# Antibody Fv variants against an SRPBCC family protein

The target was an SRPBCC family protein from Actinomycetota.

Target sequence: MARITVSIELPATPARVWEVVEPIENHTEWMADAVAIRFVNEQRRGVGTKFLCDTKVGPIRLTDHMEITAWEPERVMGVTHTGVVTGTGQFTIEPAATAGHSKFTWSEELHFPWWLGGAIGEVVGGSLVMKTIWRRNLKKLRALFL

Starting Fv, numbered sequentially along each chain: VH: QVQLQESGPGLVKPSETLSLTCTVSGFSVAMYPLHWVRQAPGKGLEWLGVIESNGNTHYNTPFTSRLTISVDTSKNQFSLKLSSVTAADTAVYYCARIGVMFISHWGQGTLVTVSS VL: EIVLTQSPDFQSVTPKEKVTITCRASQSTIWIMHWYQQKPDQSPKLLIKHTDTLESGIPSRFSGSGSGTDFTLTINSLEAEDAATYYCQQVSADTLTFGQGTKLEIK

Co-folded model of the target and the binder:
């Protein structure tokens, strides 16, 4: 199981950050690996929201199946992956030491299918790829507030 | 310099167990998911299953009750056992190593005939 | 479980012709395709990976394309040595699947 935790300071309050990230459908604006987001049913927000994410990472192109498992406005959004890649992810939003700024943290724990290198690949290759993707995503998120 | 080579008996009697070994060089069996694929005479490629680096196995549905794939890291080998064989199991058997979502390297193949 | 359906099953072809082989996936969860060439009494050989990337050493007359569920392998100017059986392939969550094969013969 590959595990990462990455953080970035955002020049916005937790309330403002939540306002930007709460619309799940807009995540494609800052998640570079997310090509499209499609909801499974009518629900768009909160725990139990199910959506598909068309994902492109290098030559890999697949559709992730996701469900929201944690939803605490201005603080936490958590998901579970139930498609070909399984596991959990969440972001948290906290006030930063600088007034009016936030610390945005993404943490993720994924099982990659055997066709991506198995358990050894998850520890070394998977974690490196995930960190690279999410560092880039967090920089794109920060750009939305500049 | 990556190589895979199948070995084992070329003839197996019905109801017995088909047993093959794949010997690899140029890489460690502990580092890559490893596959068995077969091809009946005049037929297409049929994926049998895979063993992951952690020992987890995934078998094609028709074979879940009869197929065992295992690894011997000390010999840099992995193996196939297919129990209760019939004439329908006559095929060329290939061992293989995956790349990213595709099979990157194939063994030479070995014909196994199931006959009385 | 994904089913890959190739078309045609068989084609008799003349050298220098353009040949197109199609592969349709029953699901769009994985929207890339890989292609193998197998000559008589030989192991399969990877031809195209990730839909459109030629494997090292493969002649440029081969190309691949497609997305979603529909993929093609093209031979722009057939050579006699291209007479072989061609297979498409995808992975899914815990399985690997081949198409049924397309046999090309020279004539």
């Amino acid at each position: 199981m590959a595990r990462i935790t990455v953080s970035i300071e955002l020049p916005a309050t937790p309330a403002r950050v939540w306002e930007v990230v709460e619309p799940i459908e807009n995540h494609t604006e800052w998640m570079a690996d997310a090509v499209a987001i499609r909801f499974v049913n009518e629900q768009r927000r909160g725990v139990g929201t199910k959506f598909l994410c068309d994902t492109k990472v290098g030559p890999i192109r697949l559709t992730d199946h996701m469900e929201i498992t944690a939803w605490e406005p201005e603080r936490v959004m958590g998901v579970t992956h139930t498609g070909v890649v399984t596991g959990t992810g969440q972001f948290t939003i906290e006030p930063a030491a600088t007034a009016g700024h936030s610390k945005f943290t993404w943490s993720e724990e994924l099982h990659f299918p055997w066709w991506l290198g198995g358990a050894i690949g998850e520890v070394v290759g998977g974690s490196l790829v995930m960190k690279t993707i999410w560092r880039r995503n967090l920089k794109k998120l920060r750009a939305l507030f500049l | 310099q990556v190589q895979l080579q199948e070995s084992g008996p070329g003839l197996v009697k019905p109801s017995e167990t088909l047993s093959l070994t794949c010997t690899v060089s140029g890489f460690s069996v502990a580092m890559y998911p490893l596959h068995w694929v077969r091809q009946a005479p005049g037929k297409g490629l049929e994926w049998l299953g895979v063993i992951e680096s952690n020992g987890n196995t995934h078998y094609n549905t028709p074979f879940t009750s009869r197929l065992t794939i295992s690894v011997d890291t000390s010999k840099n080998q992995f193996s196939l056992k297919l129990s209760s064989v019939t004439a329908a199991d006559t095929a060329v058997y290939y061992c293989a190593r995956i790349g990213v979502m595709f099979i990157s390297h194939w063994g030479q193949g070995t014909l196994v005939t199931v006959s009385s | 479980e994904i089913v890959l359906t190739q078309s045609p099953d068989f084609q008799s072809v003349t050298p220098k012709e353009k040949v197109t082989i199609t592969c349709r996936a029953s699901q769009s969860t994985i929207w890339i395709m890989h292609w193998y060439q197998q000559k008589p009494d030989q192991s399969p050989k990877l031809l195209i990976k990730h839909t459109d990337t030629l494997e090292s050493g493969i002649p440029s007359r081969f190309s691949g394309s497609g997305s979603g569920t529909d993929f093609t392998l093209t031979i722009n100017s057939l050579e006699a040595e291209d007479a072989a059986t061609y297979y498409c392939q995808q992975v899914s969550a815990d399985t690997l699947t081949f198409g049924q094969g397309t046999k090309l013969e020279i004539k």

All structures and outcomes here were computed predictions, and none was tested experimentally.

## Round 1: light-chain Ile32 to Val

Were the binder to take on light-chain Ile32 to Val, the predicted result would be essentially unchanged binding. Both side chains lay against target Arg61, suggesting that this contact did not need isoleucine's extra carbon. The starting design remained the template, the running best on which swaps were made.

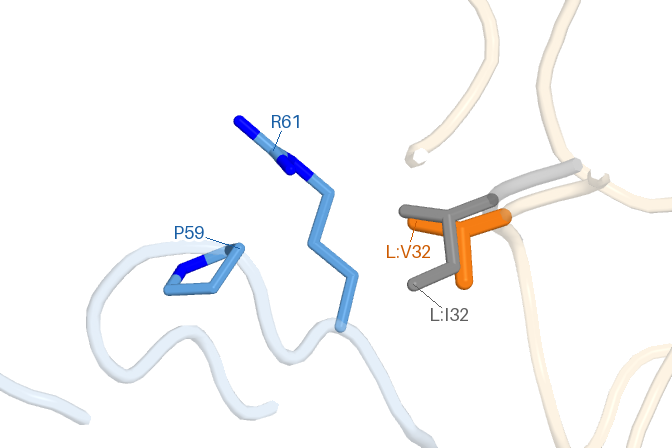
Light-chain Ile32 to Val, with the old side chain in gray, the new one in orange, and target Pro59 and Arg61 in blue. Dashes in these pictures mark polar contacts in a single prediction; the description keeps to bonds found in a majority of the models.

## Round 2: light-chain Trp31 to Tyr

Swapping light-chain Trp31 to Tyr pushed predicted binding downward. The tryptophan had rested on target Asp54, Arg61 and Leu62, paired backbones with Arg61 and hydrogen-bonded to Thr63. The variant could not be placed reliably on the target, so a smaller aromatic ring was apparently no substitute.

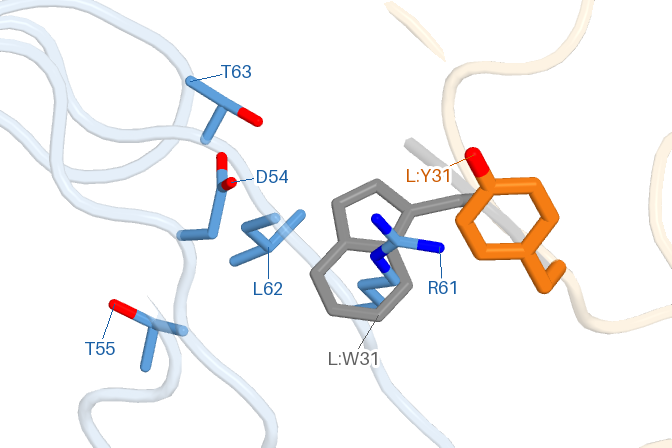
Light-chain Trp31 to Tyr beside target Asp54, Arg61, Leu62 and Thr63.

## Round 3: light-chain Trp31 to Pro

In the model, light-chain Trp31 to Pro appeared to leave the binder worse at binding, with no dependable bound arrangement. Proline lacks both the broad indole ring and a backbone NH, so it may have disrupted the packing and the backbone pairing with target Arg61. The template kept tryptophan.

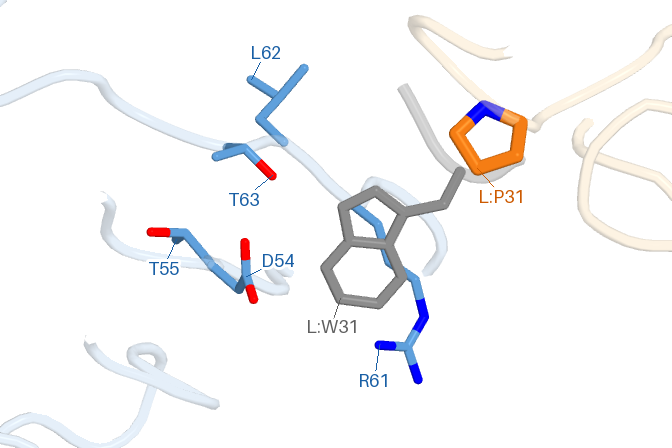
Light-chain Trp31 to Pro beside target Asp54, Arg61, Leu62 and Thr63.

## Round 4: heavy-chain Ile98 to Thr and light-chain Ser92 to Arg

When the binder took on heavy-chain Ile98 to Thr and light-chain Ser92 to Arg, the computed result was weaker binding. The isoleucine had touched target Trp114 and Trp115, and the serine backbone had hydrogen-bonded to Trp115. The new complex was uncertain, and neither swap could be blamed individually. Both were dropped.

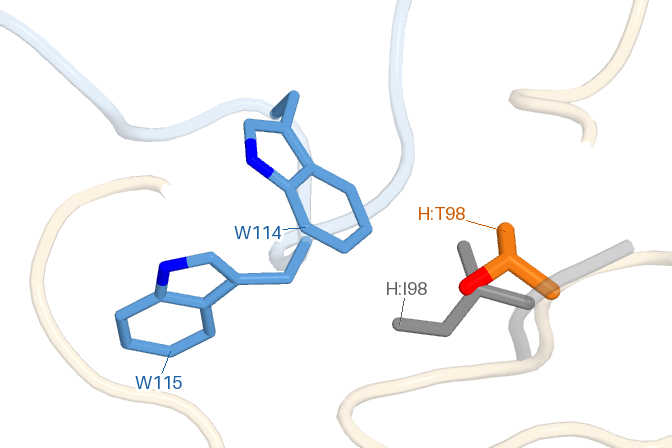
Heavy-chain Ile98 to Thr with target Trp114 and Trp115.

## Round 5: light-chain Thr29 to Val

Changing light-chain Thr29 to Val moved predicted binding down, and the template stood. Threonine had shared a backbone hydrogen bond with target Thr63, whereas the variant had no trustworthy placement. Valine offers the same backbone groups, so that contact did not explain the loss.

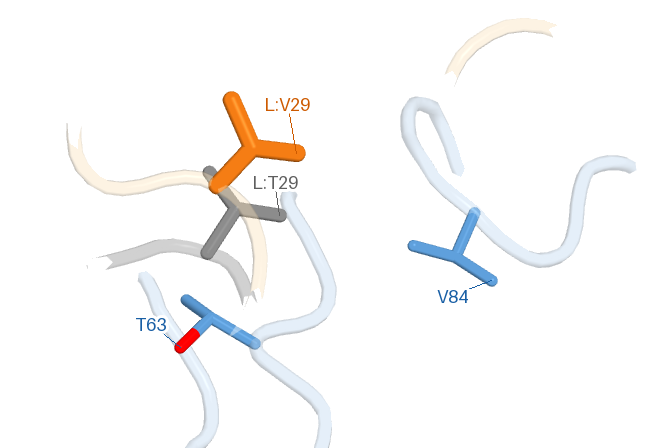
Light-chain Thr29 to Val near target Thr63 and Val84.

## Round 6: heavy-chain Ile98 to His

As modelled, heavy-chain Ile98 to His left the binder better at binding the target. Histidine kept the packing against target Trp114 and Trp115 and added a hydrogen bond to the Trp115 backbone. A ring with polar nitrogens can do both jobs, which probably explained the gain. Elsewhere, heavy-chain Trp47 met target Trp114, while light-chain Ser92 lost its backbone bond to target Trp115. This variant became the template.

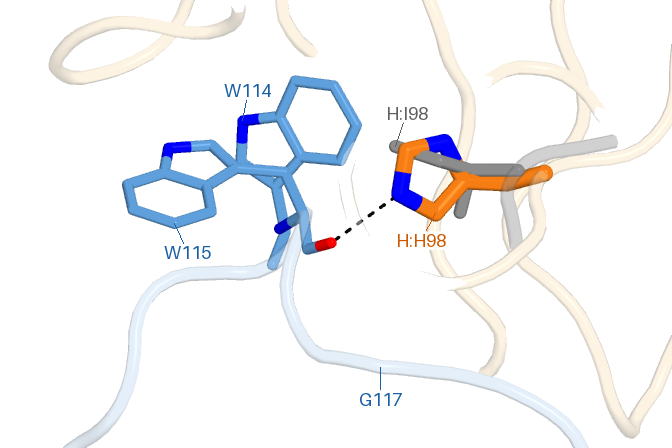
Heavy-chain Ile98 to His with target Trp114, Trp115 and Gly117.

## Round 7: heavy-chain His98 to Phe

Were the template to take on heavy-chain His98 to Phe, the expected result would be reduced binding. No reliable complex emerged. Phenylalanine cannot reproduce histidine's hydrogen bond to the target Trp115 backbone, suggesting that aromatic character alone was insufficient. Histidine stayed.

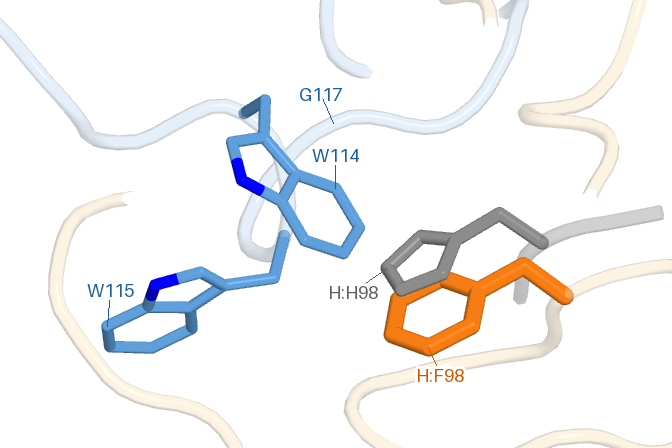
Heavy-chain His98 to Phe with target Trp114, Trp115 and Gly117.

## Round 8: light-chain Thr29 to Val and Trp31 to Asn

Together, light-chain Thr29 to Val and Trp31 to Asn drove computed binding downward. Valine held no lasting contact where threonine had bonded to target Thr63. Asparagine only grazed target Arg61, giving up tryptophan's broad packing and its hydrogen bonds along Arg61, Leu62 and Thr63. The valine swap had already hurt alone in the earlier template, so either change could have contributed. Neither was kept.

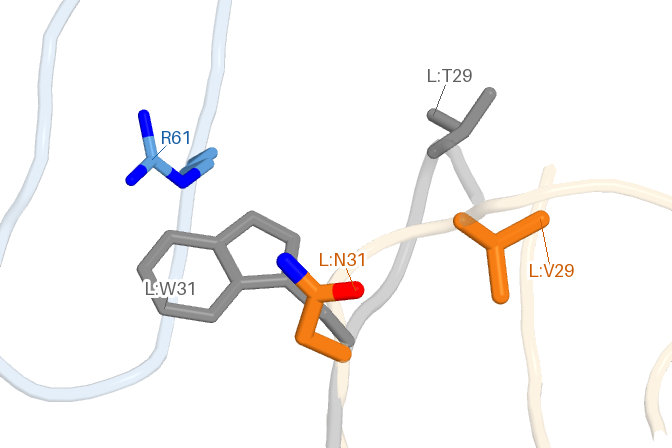
Light-chain Trp31 to Asn and Thr29 to Val near target Arg61, with the old binder laid onto the new pose.

## Round 9: light-chain Ile32 to Val

In the model, light-chain Ile32 to Val, now made alongside heavy-chain His98, appeared to leave the binder better at binding. Either side chain again touched target Arg61, so the contacts did not account for the difference from round 1. Valine was carried into the template.

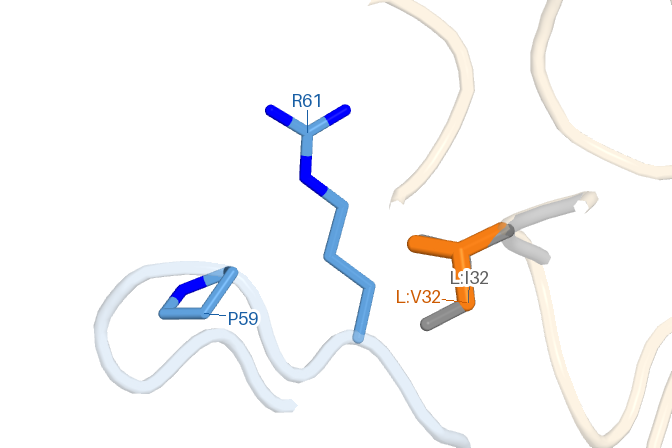
Light-chain Ile32 to Val near target Pro59 and Arg61.

## Round 10: light-chain Ile30 to Leu

When the binder took on light-chain Ile30 to Leu, the predicted result was a large loss of binding. Leucine retained the contact with target Trp115 and also reached Leu62. However, light-chain Thr29 and Trp31 lost hydrogen bonds to the backbones of target Thr63 and Leu62, respectively. Target Trp114 also lost heavy-chain Trp47, though it gained a hydrogen bond from light-chain Asp94. Moving the side-chain branch may have shifted the loop off the target strand. The swap was discarded.

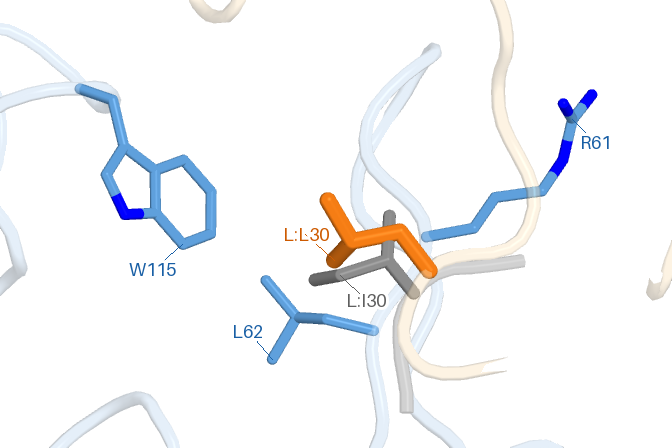
Light-chain Ile30 to Leu among target Arg61, Leu62 and Trp115.

## Round 11: light-chain Ala93 to Glu

Swapping light-chain Ala93 to Glu sent modelled binding downward. The alanine backbone had hydrogen-bonded to target Trp115, which glutamate merely brushed. Around target Trp114, heavy-chain Trp47 lost contact, light-chain Val91 gained it, and light-chain Asp94 traded a backbone hydrogen bond for a side-chain one. A second acidic residue beside that aspartate may have unsettled the loop. The template was unchanged.

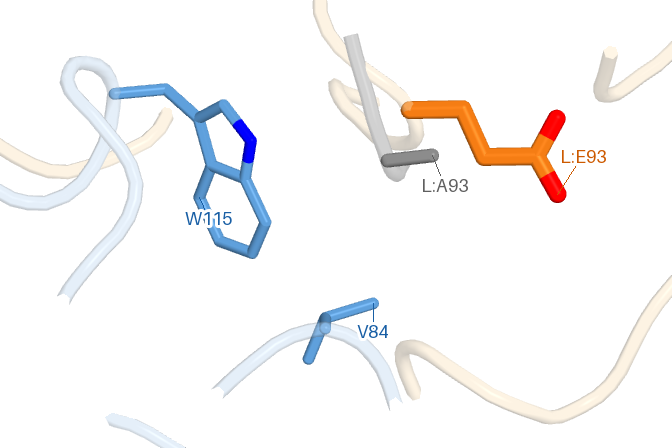
Light-chain Ala93 to Glu near target Val84 and Trp115.

## Round 12: heavy-chain Glu52 to Tyr and light-chain Val91 to Glu

As modelled, heavy-chain Glu52 to Tyr with light-chain Val91 to Glu left the binder far worse at binding, with no credible placement. The original residues had contacted target Trp114 and Trp115, respectively. Added bulk at the first site or a buried charge at the second could have been responsible, but the swaps were not tested separately. Both were dropped.

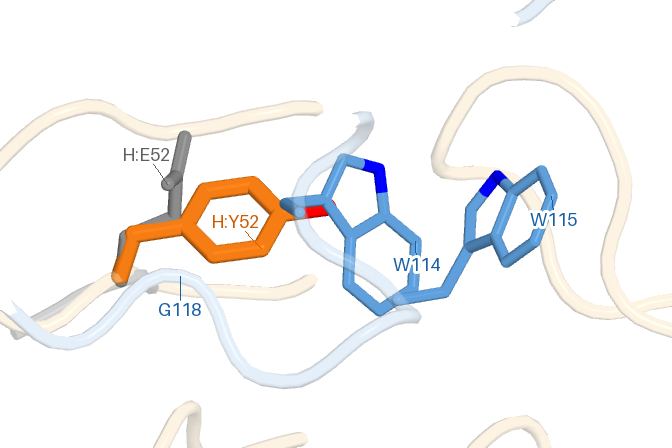
Heavy-chain Glu52 to Tyr near target Trp114, Trp115 and Gly118, with the variant laid onto the earlier design's pose.

## Round 13: light-chain Val91 to Leu

Were the binder to adopt light-chain Val91 to Leu, the expected result would be weaker binding. Leucine still lay against target Trp115, but its extra length seemed to rearrange the interface. The heavy chain gained contacts with target Ile120 and a hydrogen bond to Trp114. Meanwhile, heavy-chain Pro33, Trp47 and Val100 parted from target Gly117, Trp114 and Ile60, respectively. Valine stayed.

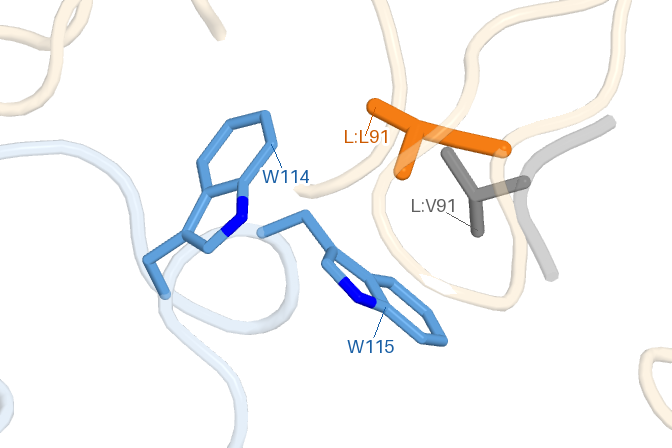
Light-chain Val91 to Leu beside target Trp114 and Trp115.

## Round 14: heavy-chain Pro33 to Leu and light-chain Ala93 to Lys

Combining heavy-chain Pro33 to Leu with light-chain Ala93 to Lys pushed predicted binding upward. Leucine kept proline's contact with target Gly117 and added nonpolar packing against Trp114, which heavy-chain Glu52 no longer touched. Lysine gave up alanine's backbone bond to target Trp115 and only skimmed that residue and its surroundings, including Thr82, Val84 and Thr86. Neither swap could be credited alone, and both entered the template.

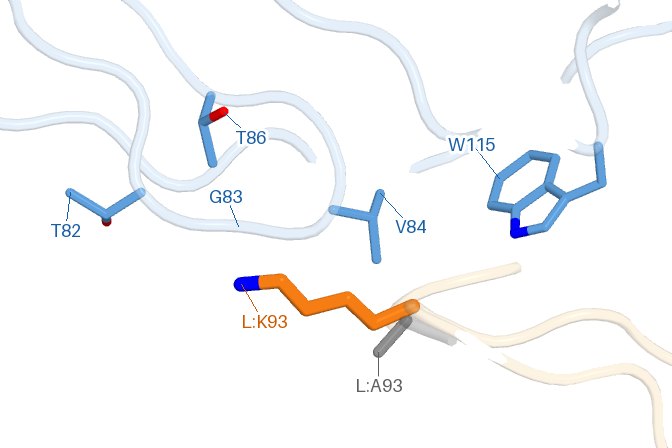
Light-chain Ala93 to Lys near target Thr82, Gly83, Val84, Thr86 and Trp115.

## The resulting design and what the predictions favored

The best design carried heavy-chain Pro33 to Leu and Ile98 to His, with light-chain Ile32 to Val and Ala93 to Lys. Its predicted binding was far better than that of the start, and its interface was modelled with confidence.

Final Fv: VH: QVQLQESGPGLVKPSETLSLTCTVSGFSVAMYLLHWVRQAPGKGLEWLGVIESNGNTHYNTPFTSRLTISVDTSKNQFSLKLSSVTAADTAVYYCARHGVMFISHWGQGTLVTVSS VL: EIVLTQSPDFQSVTPKEKVTITCRASQSTIWVMHWYQQKPDQSPKLLIKHTDTLESGIPSRFSGSGSGTDFTLTINSLEAEDAATYYCQQVSKDTLTFGQGTKLEIK

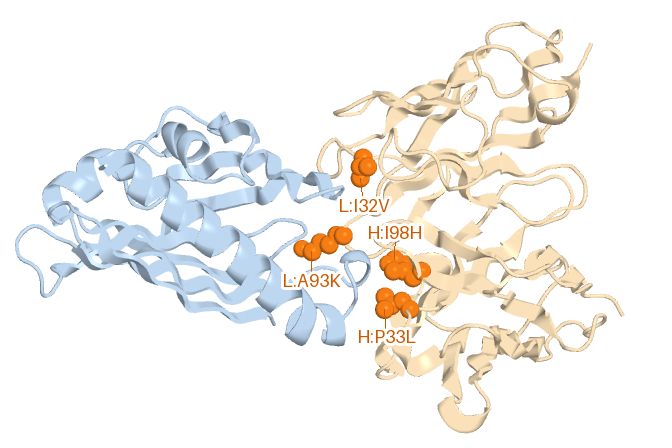
The whole final complex, with the target in pale blue, the binder in pale orange and side chains that differ from the start as orange spheres.

The predictions favored a largely nonpolar enclosure for target Trp114 and Trp115. Heavy-chain Leu33, His35, Trp47, Val50 and His58 surrounded the first, while heavy-chain Met101 and light-chain Ile30 and Val91 met the second. Heavy-chain position 98 touched both and did best as histidine, which could pack and hydrogen-bond. The backbones of heavy-chain Met101 and light-chain Ser92 and Asp94 supplied further hydrogen bonds to the pair.

Along the target strand from Ile60 to Thr63, the predictions favored light-chain Thr29 and the broad Trp31, both paired with the target backbone, with nonpolar heavy-chain Val100 and Met101 covering target Ile60. Light-chain Val32 helped only once heavy-chain His98 was present.

They disfavored smaller residues at light-chain 31, valine at light-chain 29, leucine at light-chain 30 or 91, glutamate at light-chain 93 and phenylalanine at heavy-chain 98. Even among similar nonpolar side chains, the modelled site called for a particular length and branching.